Mutations in a minibinder designed against uracil-DNA glycosylase 1 of Bacteroides fragilis

The surface covered by the binder on its target, uracil-DNA glycosylase 1 from Bacteroides fragilis, lay near the enzyme's N-terminus and comprised the end of one helix, the following loop and the start of the next helix. The binder was a helical protein of 67 residues. All structures and outcomes described here were computed by a prediction model, not measured.

Target sequence: MNVKIESSWQQRLQEEFDKPYFEKLVNFVKNEYGKAHILPPGHQIFHVFNSCPFQNVKVVILGQDPYPNPGQYYGICFSVPDGVAIPGSLSNIFKEIHQDLGKPIPNSGNLDRWVKQGVFPMNSVLTVRAHETGSHRNIGWETFTDAVIKKLSEERENLVFMLWGSYAKEKASLIDTDKHLILTAVHPSPRSADYGFFGCKHFSKANTFLRSRGIEEIDW

Starting binder sequence: DDEAALLARGRALYAELPDALLGAYRIYRNQGYSDERIRLAINGLYDEEELRYALRFARRDYEREQQ

The two are predicted to dock like this:
């Protein structure tokens, strides 16, 4: 089937778009938009792909589900638009960046500046019913986003994968550790961050790895 | 595509998925969304031009429901 996304991703993911599971997934999601308030707005489903071409990816941050409250998720994992209250997990990410690199804690949760530099924050599930956390798990999104991770692992080199929490850590098996750096920690959620997210130093570790490979660092 | 061709494609799309498209239009219109916001809210898995024309039929049927 034809899916409108940025051309470097479209070329690499066309194989997935042609599979029967993807057609079933698309039909399920189309029908969901007719039954409930679905997030994100449909034009933003592939926003991270449209904002960061395949060749530009340097650092992958993997999440599980979109934020379930309207106005938060716009297609970039952890990110919220300018003017939206910074969610607790994202606030903890900013605190760790401050402790790790001395960067000021920003006033906005908008991560577009990271994405422009090659940070690729992707959820495994790309849609959700408003106010119903996890409502679109196991409809086929995970098969698609696993294929994205595999494509990055197979065709790219010298990427950093930040895997926070048990769900994200399970995706390590898709990643070639001879080619890429995997950084694991507990999830930055307020419930878990004190058990090892704070002090993980993933942002300096990512930059050290990128620099060692001759790749421009991320200005976090 | 010219206007008549796009209108025909939009009609065909609406005929294929009337419950999905009218249902989505109804949900967002009842939340006060404009037609442009509704299109953006559900566009991502549709052809954009087909969807734009299909939503004219959804609006027509929604308005009939309100009479």
């Amino acid at each position: 089937m034809n899916v409108k996304i940025e051309s470097s991703w479209q070329q690499r993911l066309q194989e997935e778009f042609d599979k029967p599971y993807f057609e079933k997934l698309v039909n399920f999601v189309k029908n969901e938009y007719g039954k409930a308030h679905i997030l994100p707005p449909g034009h933003q489903i592939f926003h991270v792909f449209n904002s960061c071409p395949f060749q530009n990816v340097k650092v992958v941050i993997l999440g599980q589900d979109p934020y379930p409250n309207p106005g938060q998720y716009y297609g970039i994992c952890f990110s919220v638009p300018d003017g939206v209250a910074i969610p607790g997990s994202l606030s903890n990410i900013f605190k760790e960046i401050h402790q790790d690199l001395g960067k000021p804690i920003p006033n906005s949760g908008n991560l577009d500046r990271w994405v422009k530099q090659g940070v690729f924050p992707m959820n495994s599930v790309l849609t959700v019913r408003a106010h119903e956390t996890g409502s679109h798990r196991n409809i086929g999104w995970e098969t698609f986003t696993d294929a994205v991770i595999k494509k990055l692992s197979e065709e790219r080199e010298n990427l950093v994968f930040m895997l926070w929490g048990s769900y994200a850590k399970e995706k390590a098996s898709l990643i070639d550790t001879d080619k890429h750096l995997i950084l694991t920690a507990v999830h930055p959620s307020p419930r878990s961050a004190d058990y090892g997210f704070f002090g993980c130093k993933h942002f300096s570790k990512a930059n050290t790895f990128l620099r060692s490979r001759g790749i421009e660092e991320i200005d976090w | 595509d010219d206007e008549a061709a796009l209108l025909a494609r939009g009609r065909a799309l609406y005929a294929e998925l009337p419950d999905a498209l009218l249902g989505a239009y109804r949900i967002y219109r009842n939340q006060g969304y404009s037609d442009e916001r509704i299109r953006l809210a559900i566009n991502g898995l549709y052809d954009e031009e087909e969807l734009r024309y299909a939503l004219r039929f959804a609006r027509r049927d929604y308005e009939r429901e309100q009479q």

Each variant was made from the running best, initially the starting design, and compared with it. All mutations were in the binder.

The first variant combined A20Q and Q31V in the second helix, where Ala20 rested against target Asn31 and Gln31 had no steady partner. When the pair was introduced, the verdict for predicted binding was a large impairment. The binder could no longer be placed with confidence. Glutamine may have crowded a close approach between helices, but the two mutations were not separated.

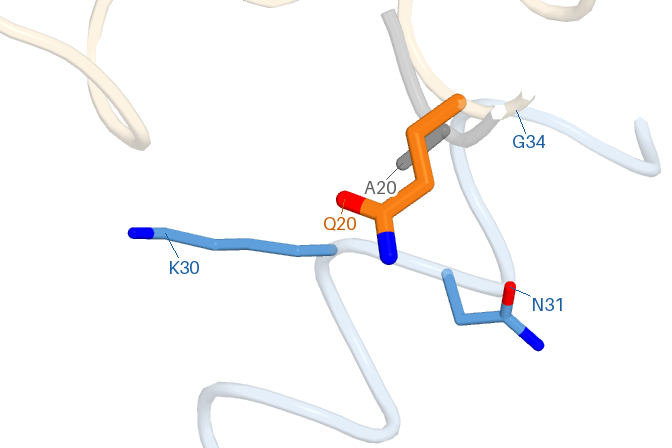
A20Q is shown near target Lys30, Asn31 and Gly34, with the old side chain gray, the new one orange and the target's residues blue. Here and below, any dashes link polar atoms that lie close in one sampled model; some don't hold up in repeat predictions, and the text doesn't count them.

Y33D and Y46R altered two loop residues: binder Tyr33, which made no steady contact, and binder Tyr46, which lay against target Lys30. The modelled interaction between the target and this variant suffered greatly. No reliable arrangement emerged. Arginine beside a lysine could have caused repulsion, although the aspartate may also have contributed.

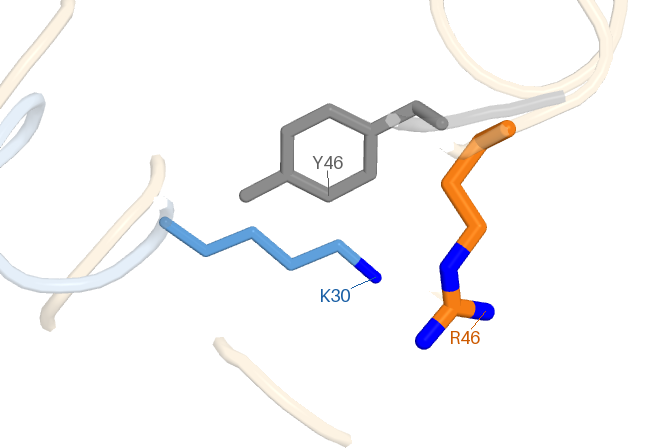
Y46R is shown beside target Lys30, with the variant superposed on the earlier design's pose.

Y46F removed only the hydroxyl from the loop tyrosine that touched target Lys30. The outcome for predicted engagement of the target was a large improvement, and this variant became the running best. Binder Phe46 met both Lys30 and Tyr33 of the target. Binder Leu17 replaced binder Leu45 against that lysine, binder Ile27 reached target His37, and binder Ala20 formed a backbone hydrogen bond with target Gly34. Because burying an unpaired hydroxyl is costly, the plain ring probably settled more readily between the lysine's aliphatic chain and the target's aromatic ring.

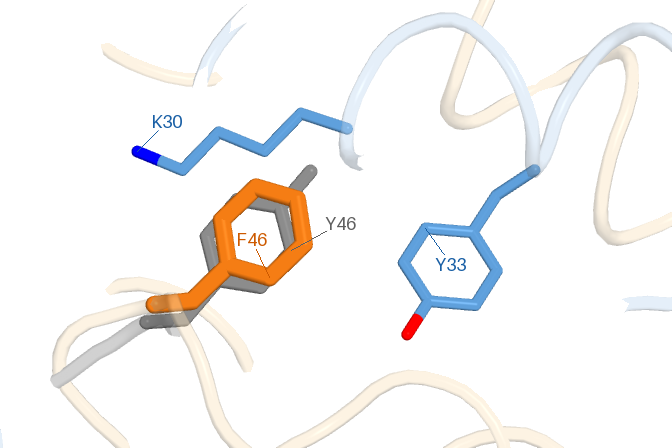
Y46F is shown with target Lys30 and Tyr33.

L45V shortened a loop leucine that nestled among target Val26, Val29, Ile45 and Phe46. Relative to the running best, predicted binding deteriorated sharply. The model found no convincing placement. Valine is also hydrophobic, but it branches closer to the backbone and probably could not reach far enough into this nonpolar pocket.

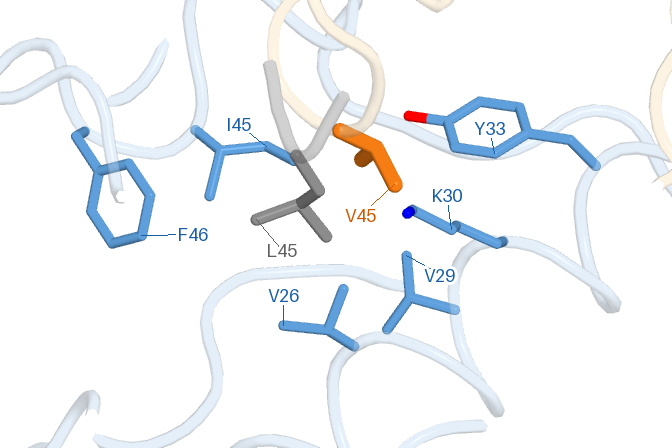
L45V is shown among target Val26, Val29, Lys30, Tyr33, Ile45 and Phe46.

I42A trimmed a third-helix isoleucine that leaned on target Tyr33. With this mutation, the verdict for modelled binding was severe impairment. The position of the binder became uncertain, which suggested that a methyl group could not replace the hydrophobic cover that isoleucine gave the tyrosine ring.

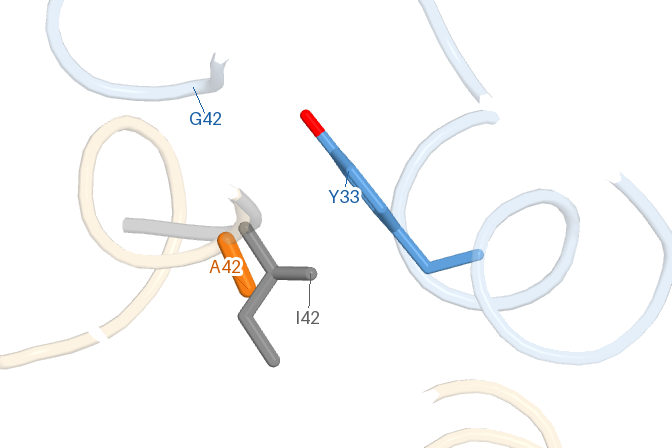
I42A is shown with target Tyr33 and Gly42.

A24F and I27F placed two aromatic rings on the second helix, where Ala24 touched target Tyr33 and Ile27 lay along target Lys35, Ala36 and His37. The predicted interaction with the target suffered heavily. No dependable complex was obtained. Both original side chains already reached the target, so either ring may have been too large for the available space.

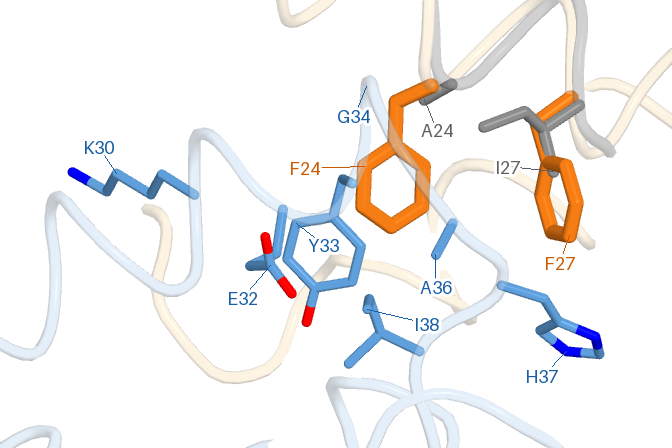
I27F and A24F are superposed on the earlier design's pose near target Lys30, Glu32, Tyr33, Gly34, Ala36, His37 and Ile38.

G44A added a methyl group to a loop glycine that only grazed target Gly42, His43 and Phe46. The outcome for computed engagement was a large loss. Ala44 touched target Gly42, but the backbone hydrogen bonds from binder Asn43 to target His43 and from binder Ala20 to target Gly34 disappeared, and binder Leu45 lost contact with target Ile45. Glycine permits turns and close approaches that other residues resist, and here it probably allowed both of its neighbours to seat themselves.

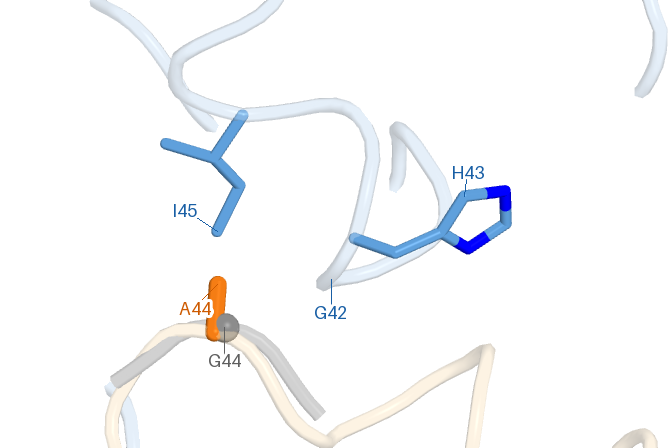
G44A is shown beside target Gly42, His43 and Ile45.

Y33H and F46Q changed binder Tyr33, which brushed target His37, and binder Phe46, which sat against target Lys30 and Tyr33. Compared with the running best, expected binding deteriorated greatly. The variant had no well-defined position on the target. Replacing a contacting ring with a polar amide was the likelier cause, though the histidine could not be excluded.

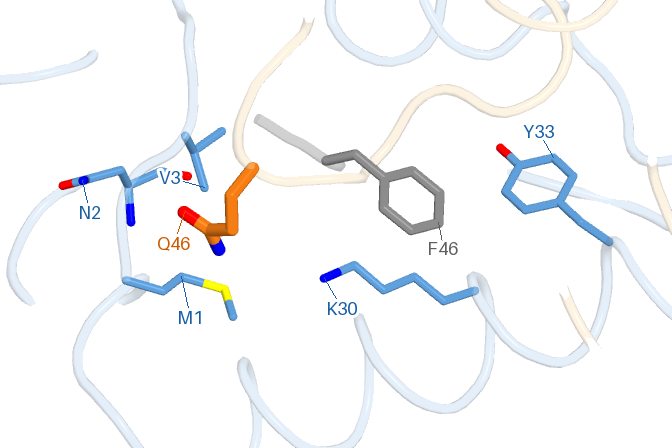
F46Q is overlaid on the earlier design's pose with target Met1, Asn2, Val3, Lys30 and Tyr33.

A41I and N43T affected the third helix and the loop after it, where Ala41 and Asn43 formed backbone-to-backbone hydrogen bonds with target Gly42 and His43, respectively. When both were introduced, the verdict for predicted binding was impairment. Ile41 kept its hydrogen bond, whereas Thr43 merely rested on target His43. Farther away, binder Ala20 lost its bond to target Gly34, and target His37 lost its packing with binder Ile27 and its hydrogen bond with binder Gln31. Beta-branched side chains restrict the backbone, and one or both may have shifted the binder on the site.

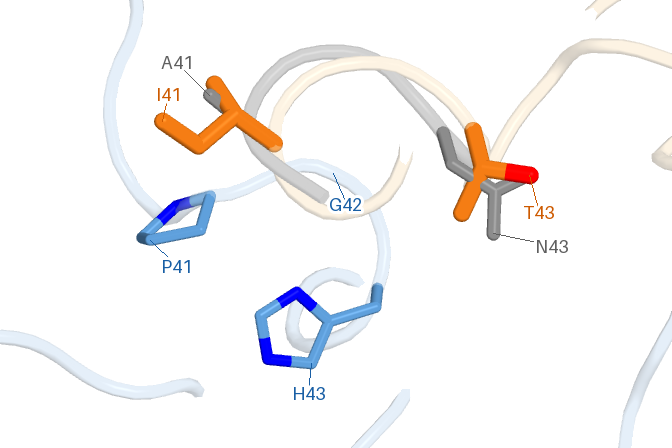
A41I and N43T are shown with target Pro41, Gly42 and His43.

Y28L was paired with F46W. Binder Tyr28, in the second helix, lay against target His37 and hydrogen-bonded to the backbone of target Ile38, while binder Phe46 touched target Lys30 and Tyr33. The computed interaction between the target and this variant suffered severely. Both new residues kept the old packing partners, but leucine had no hydroxyl to offer target Ile38, and the bond between binder Ala20 and target Gly34 also vanished. The missing hydroxyl, the bulkier indole or both could have been responsible.

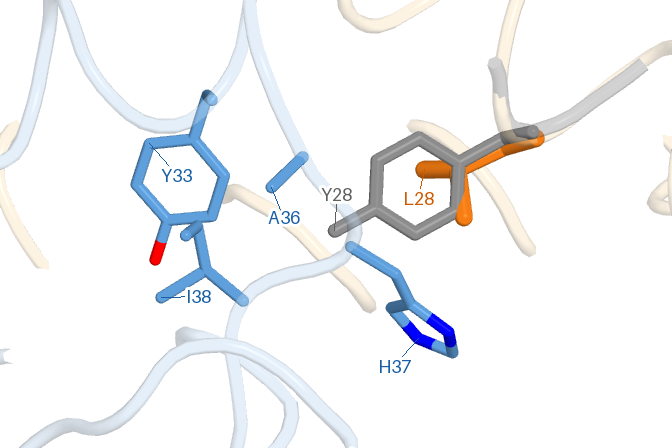
Y28L is shown with target Tyr33, Ala36, His37 and Ile38.

A24M lengthened the small second-helix residue facing target Tyr33. The outcome for predicted engagement was a large loss. The model could not settle on a binding arrangement. Since even a flexible, unbranched side chain was rejected, the gap between the binder helix and the tyrosine probably had room for little more than a methyl group.

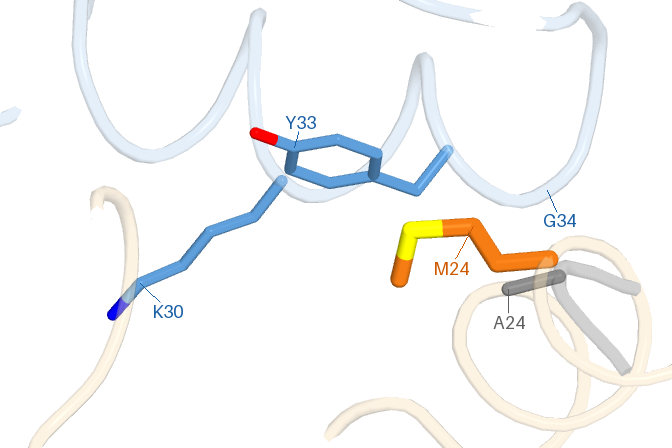
A24M is superposed on the earlier design's pose beside target Lys30, Tyr33 and Gly34.

I42F and N43L replaced the isoleucine lying on target Tyr33 and the asparagine whose backbone bonded to target His43. Relative to the running best, modelled binding deteriorated steeply. No trustworthy placement remained. A rigid ring may have fitted poorly against the tyrosine, or leucine may have disfavored a turn that asparagine adopted easily.

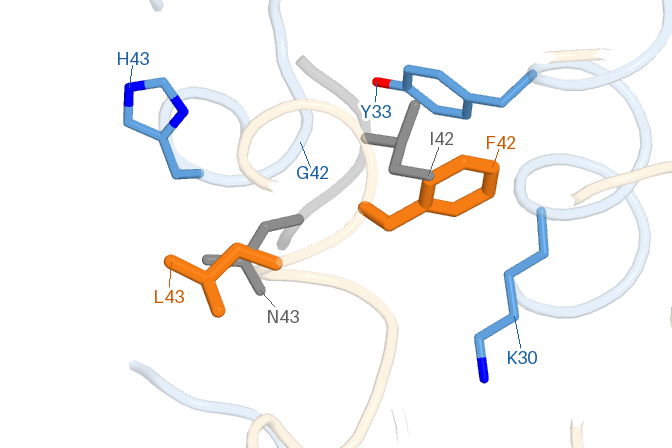
I42F and N43L are shown with target Lys30, Tyr33, Gly42 and His43.

A20L and I42H changed Ala20, whose backbone bonded to that of target Gly34, and Ile42, the partner of target Tyr33. With these mutations, the verdict for expected binding was a large impairment. The complex was too uncertain for contacts to be assigned. Added bulk at binder position 20 and added polarity at position 42 were both plausible causes.

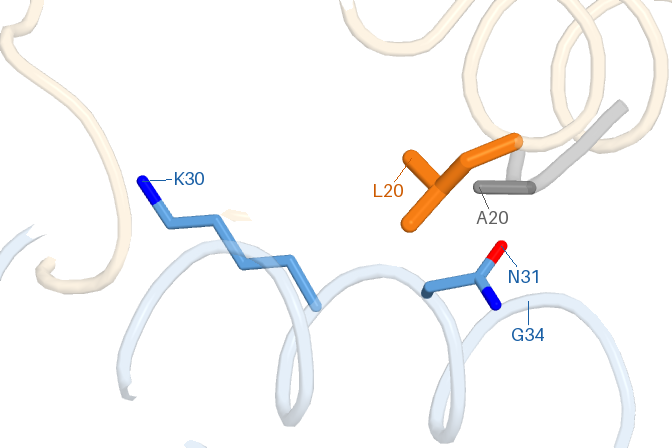
A20L is shown near target Lys30, Asn31 and Gly34.

A41L and F46M altered the alanine whose backbone bonded to target Gly42 and the phenylalanine held against target Lys30 and Tyr33. The predicted interaction with the target suffered greatly. The binder was not reliably positioned. Flexible methionine may have been a poor substitute for a flat ring, but leucine might equally have crowded the close approach of the two backbones.

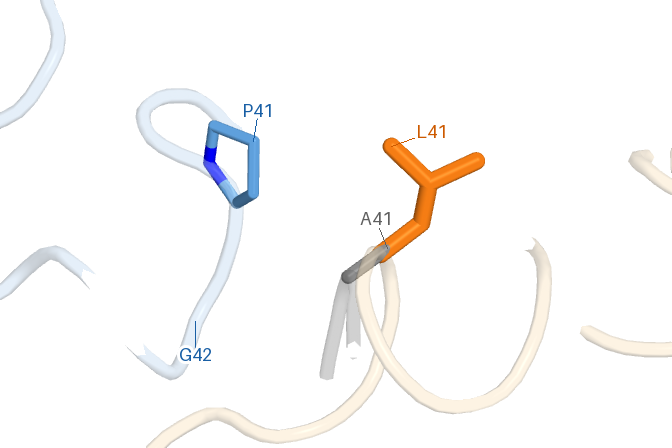
A41L is shown beside target Pro41 and Gly42.

R29A and R39F removed arginines from the second and third helices, neither of which had a steady contact with the target. The outcome for predicted engagement was an improvement, and both mutations joined Y46F in the running best. Neither new residue made a steady contact, and binder Gln31 ceased to pack against target His37 while keeping its hydrogen bond there. The contacts did not explain the gain. An indirect effect on the binder's fold or charge was possible.

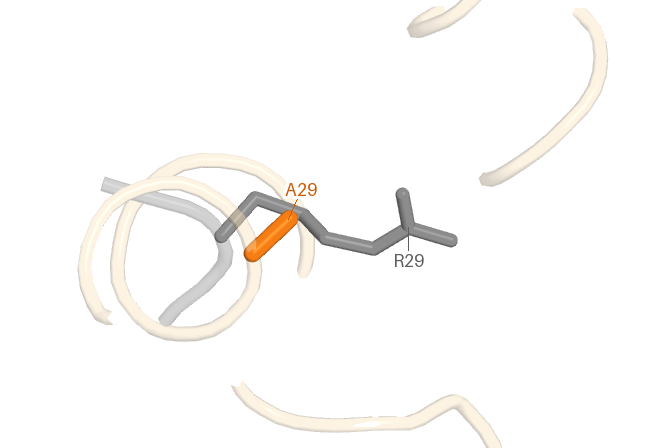
R29A is shown with no target residue close enough to be drawn.

F46Y returned the hydroxyl to the loop ring that contacted target Lys30 and Tyr33. Relative to the new running best, predicted binding deteriorated. Binder Tyr46 touched only the lysine. Binder Leu17 also parted from target Lys30, binder Ile27 left target His37, and binder Tyr28 lost its hydrogen bond to target Ile38. This reversed several gains of Y46F and supported the inference that the hydroxyl hindered close seating across the interface.

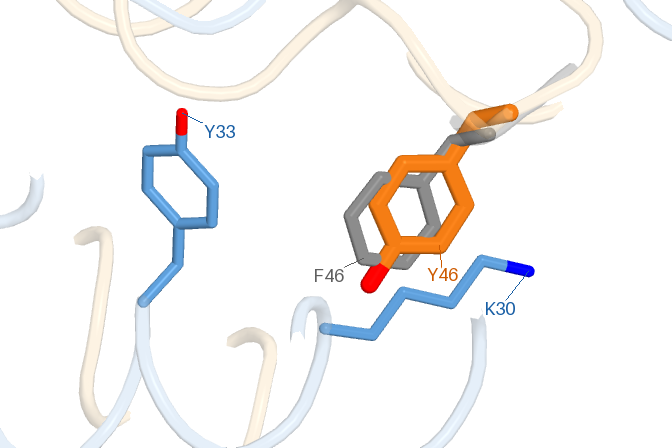
F46Y is shown with target Lys30 and Tyr33.

A24Y and Q31T changed the second helix at Ala24, which faced target Tyr33, and Gln31, which hydrogen-bonded to target His37. When they were introduced, the verdict for computed binding was severe impairment. No credible arrangement was found. Crowding at binder position 24 would agree with the methionine and phenylalanine variants, although threonine may also have been too short to reach the histidine.

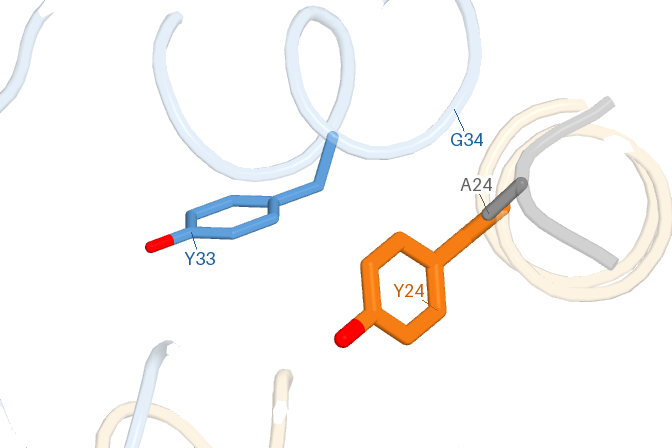
A24Y is shown beside target Tyr33 and Gly34.

Y28I replaced the tyrosine that rested on target His37 and bonded to the backbone of target Ile38. The modelled interaction between the target and this variant suffered heavily. Ile28 made no steady contact, and a new contact between binder Ile27 and target Gly34 did not compensate. Like leucine earlier, isoleucine lacked the length and the hydroxyl that probably let tyrosine hold this target loop.

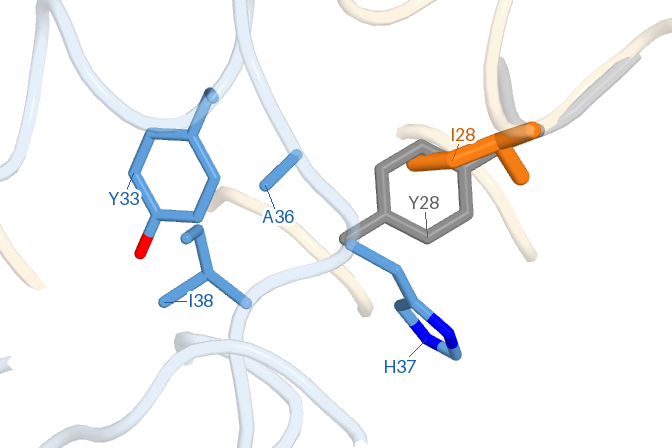
Y28I is shown with target Tyr33, Ala36, His37 and Ile38.

The best design overall carried R29A, R39F and Y46F. Its interface was modelled with confidence, and its predicted binding was far better than that of the starting design.

Final binder sequence: DDEAALLARGRALYAELPDALLGAYRIYANQGYSDERIFLAINGLFDEEELRYALRFARRDYEREQQ

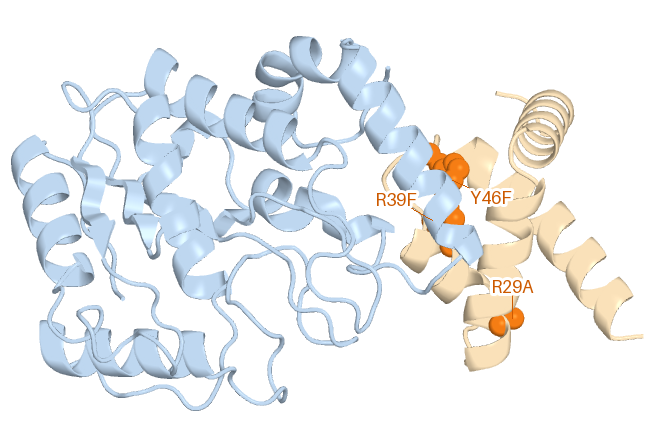
The whole final complex is shown with the target pale blue, the binder pale orange and the side chains that differ from the start as orange spheres.

The predictions favored a binder that brought closely fitted hydrophobic side chains to the target's helices. Binder Leu45 filled the pocket of target Val26, Val29, Ile45 and Phe46, binder Ile42 covered target Tyr33, and a phenylalanine at binder position 46 met both that tyrosine and target Lys30. Small residues were equally important, with alanine preferred at binder position 24 and glycine at position 44.

Around this core, the favored design held the target loop through binder Tyr28, which offered a ring to target His37 and a hydrogen bond to the backbone of target Ile38, with binder Ile27 and Gln31 alongside. The backbone of binder Leu40, Ala41 and Asn43 paired with target Gly42 and His43. Binder Leu17 touched target Lys30 and binder Glu48 formed a salt bridge with target Lys4, though neither was tested by mutation.

In the binder, the predictions argued against shortening Ile42 or Leu45, enlarging Ala24 or Gly44, adding a hydroxyl to Phe46, and replacing Tyr28 with an aliphatic residue. Mutations at positions 20, 27, 31, 33, 41 and 43 appeared only in unfavorable pairs, so their individual costs remained uncertain. Away from the contact surface, the predictions favored replacing Arg29 and Arg39 together with alanine and phenylalanine.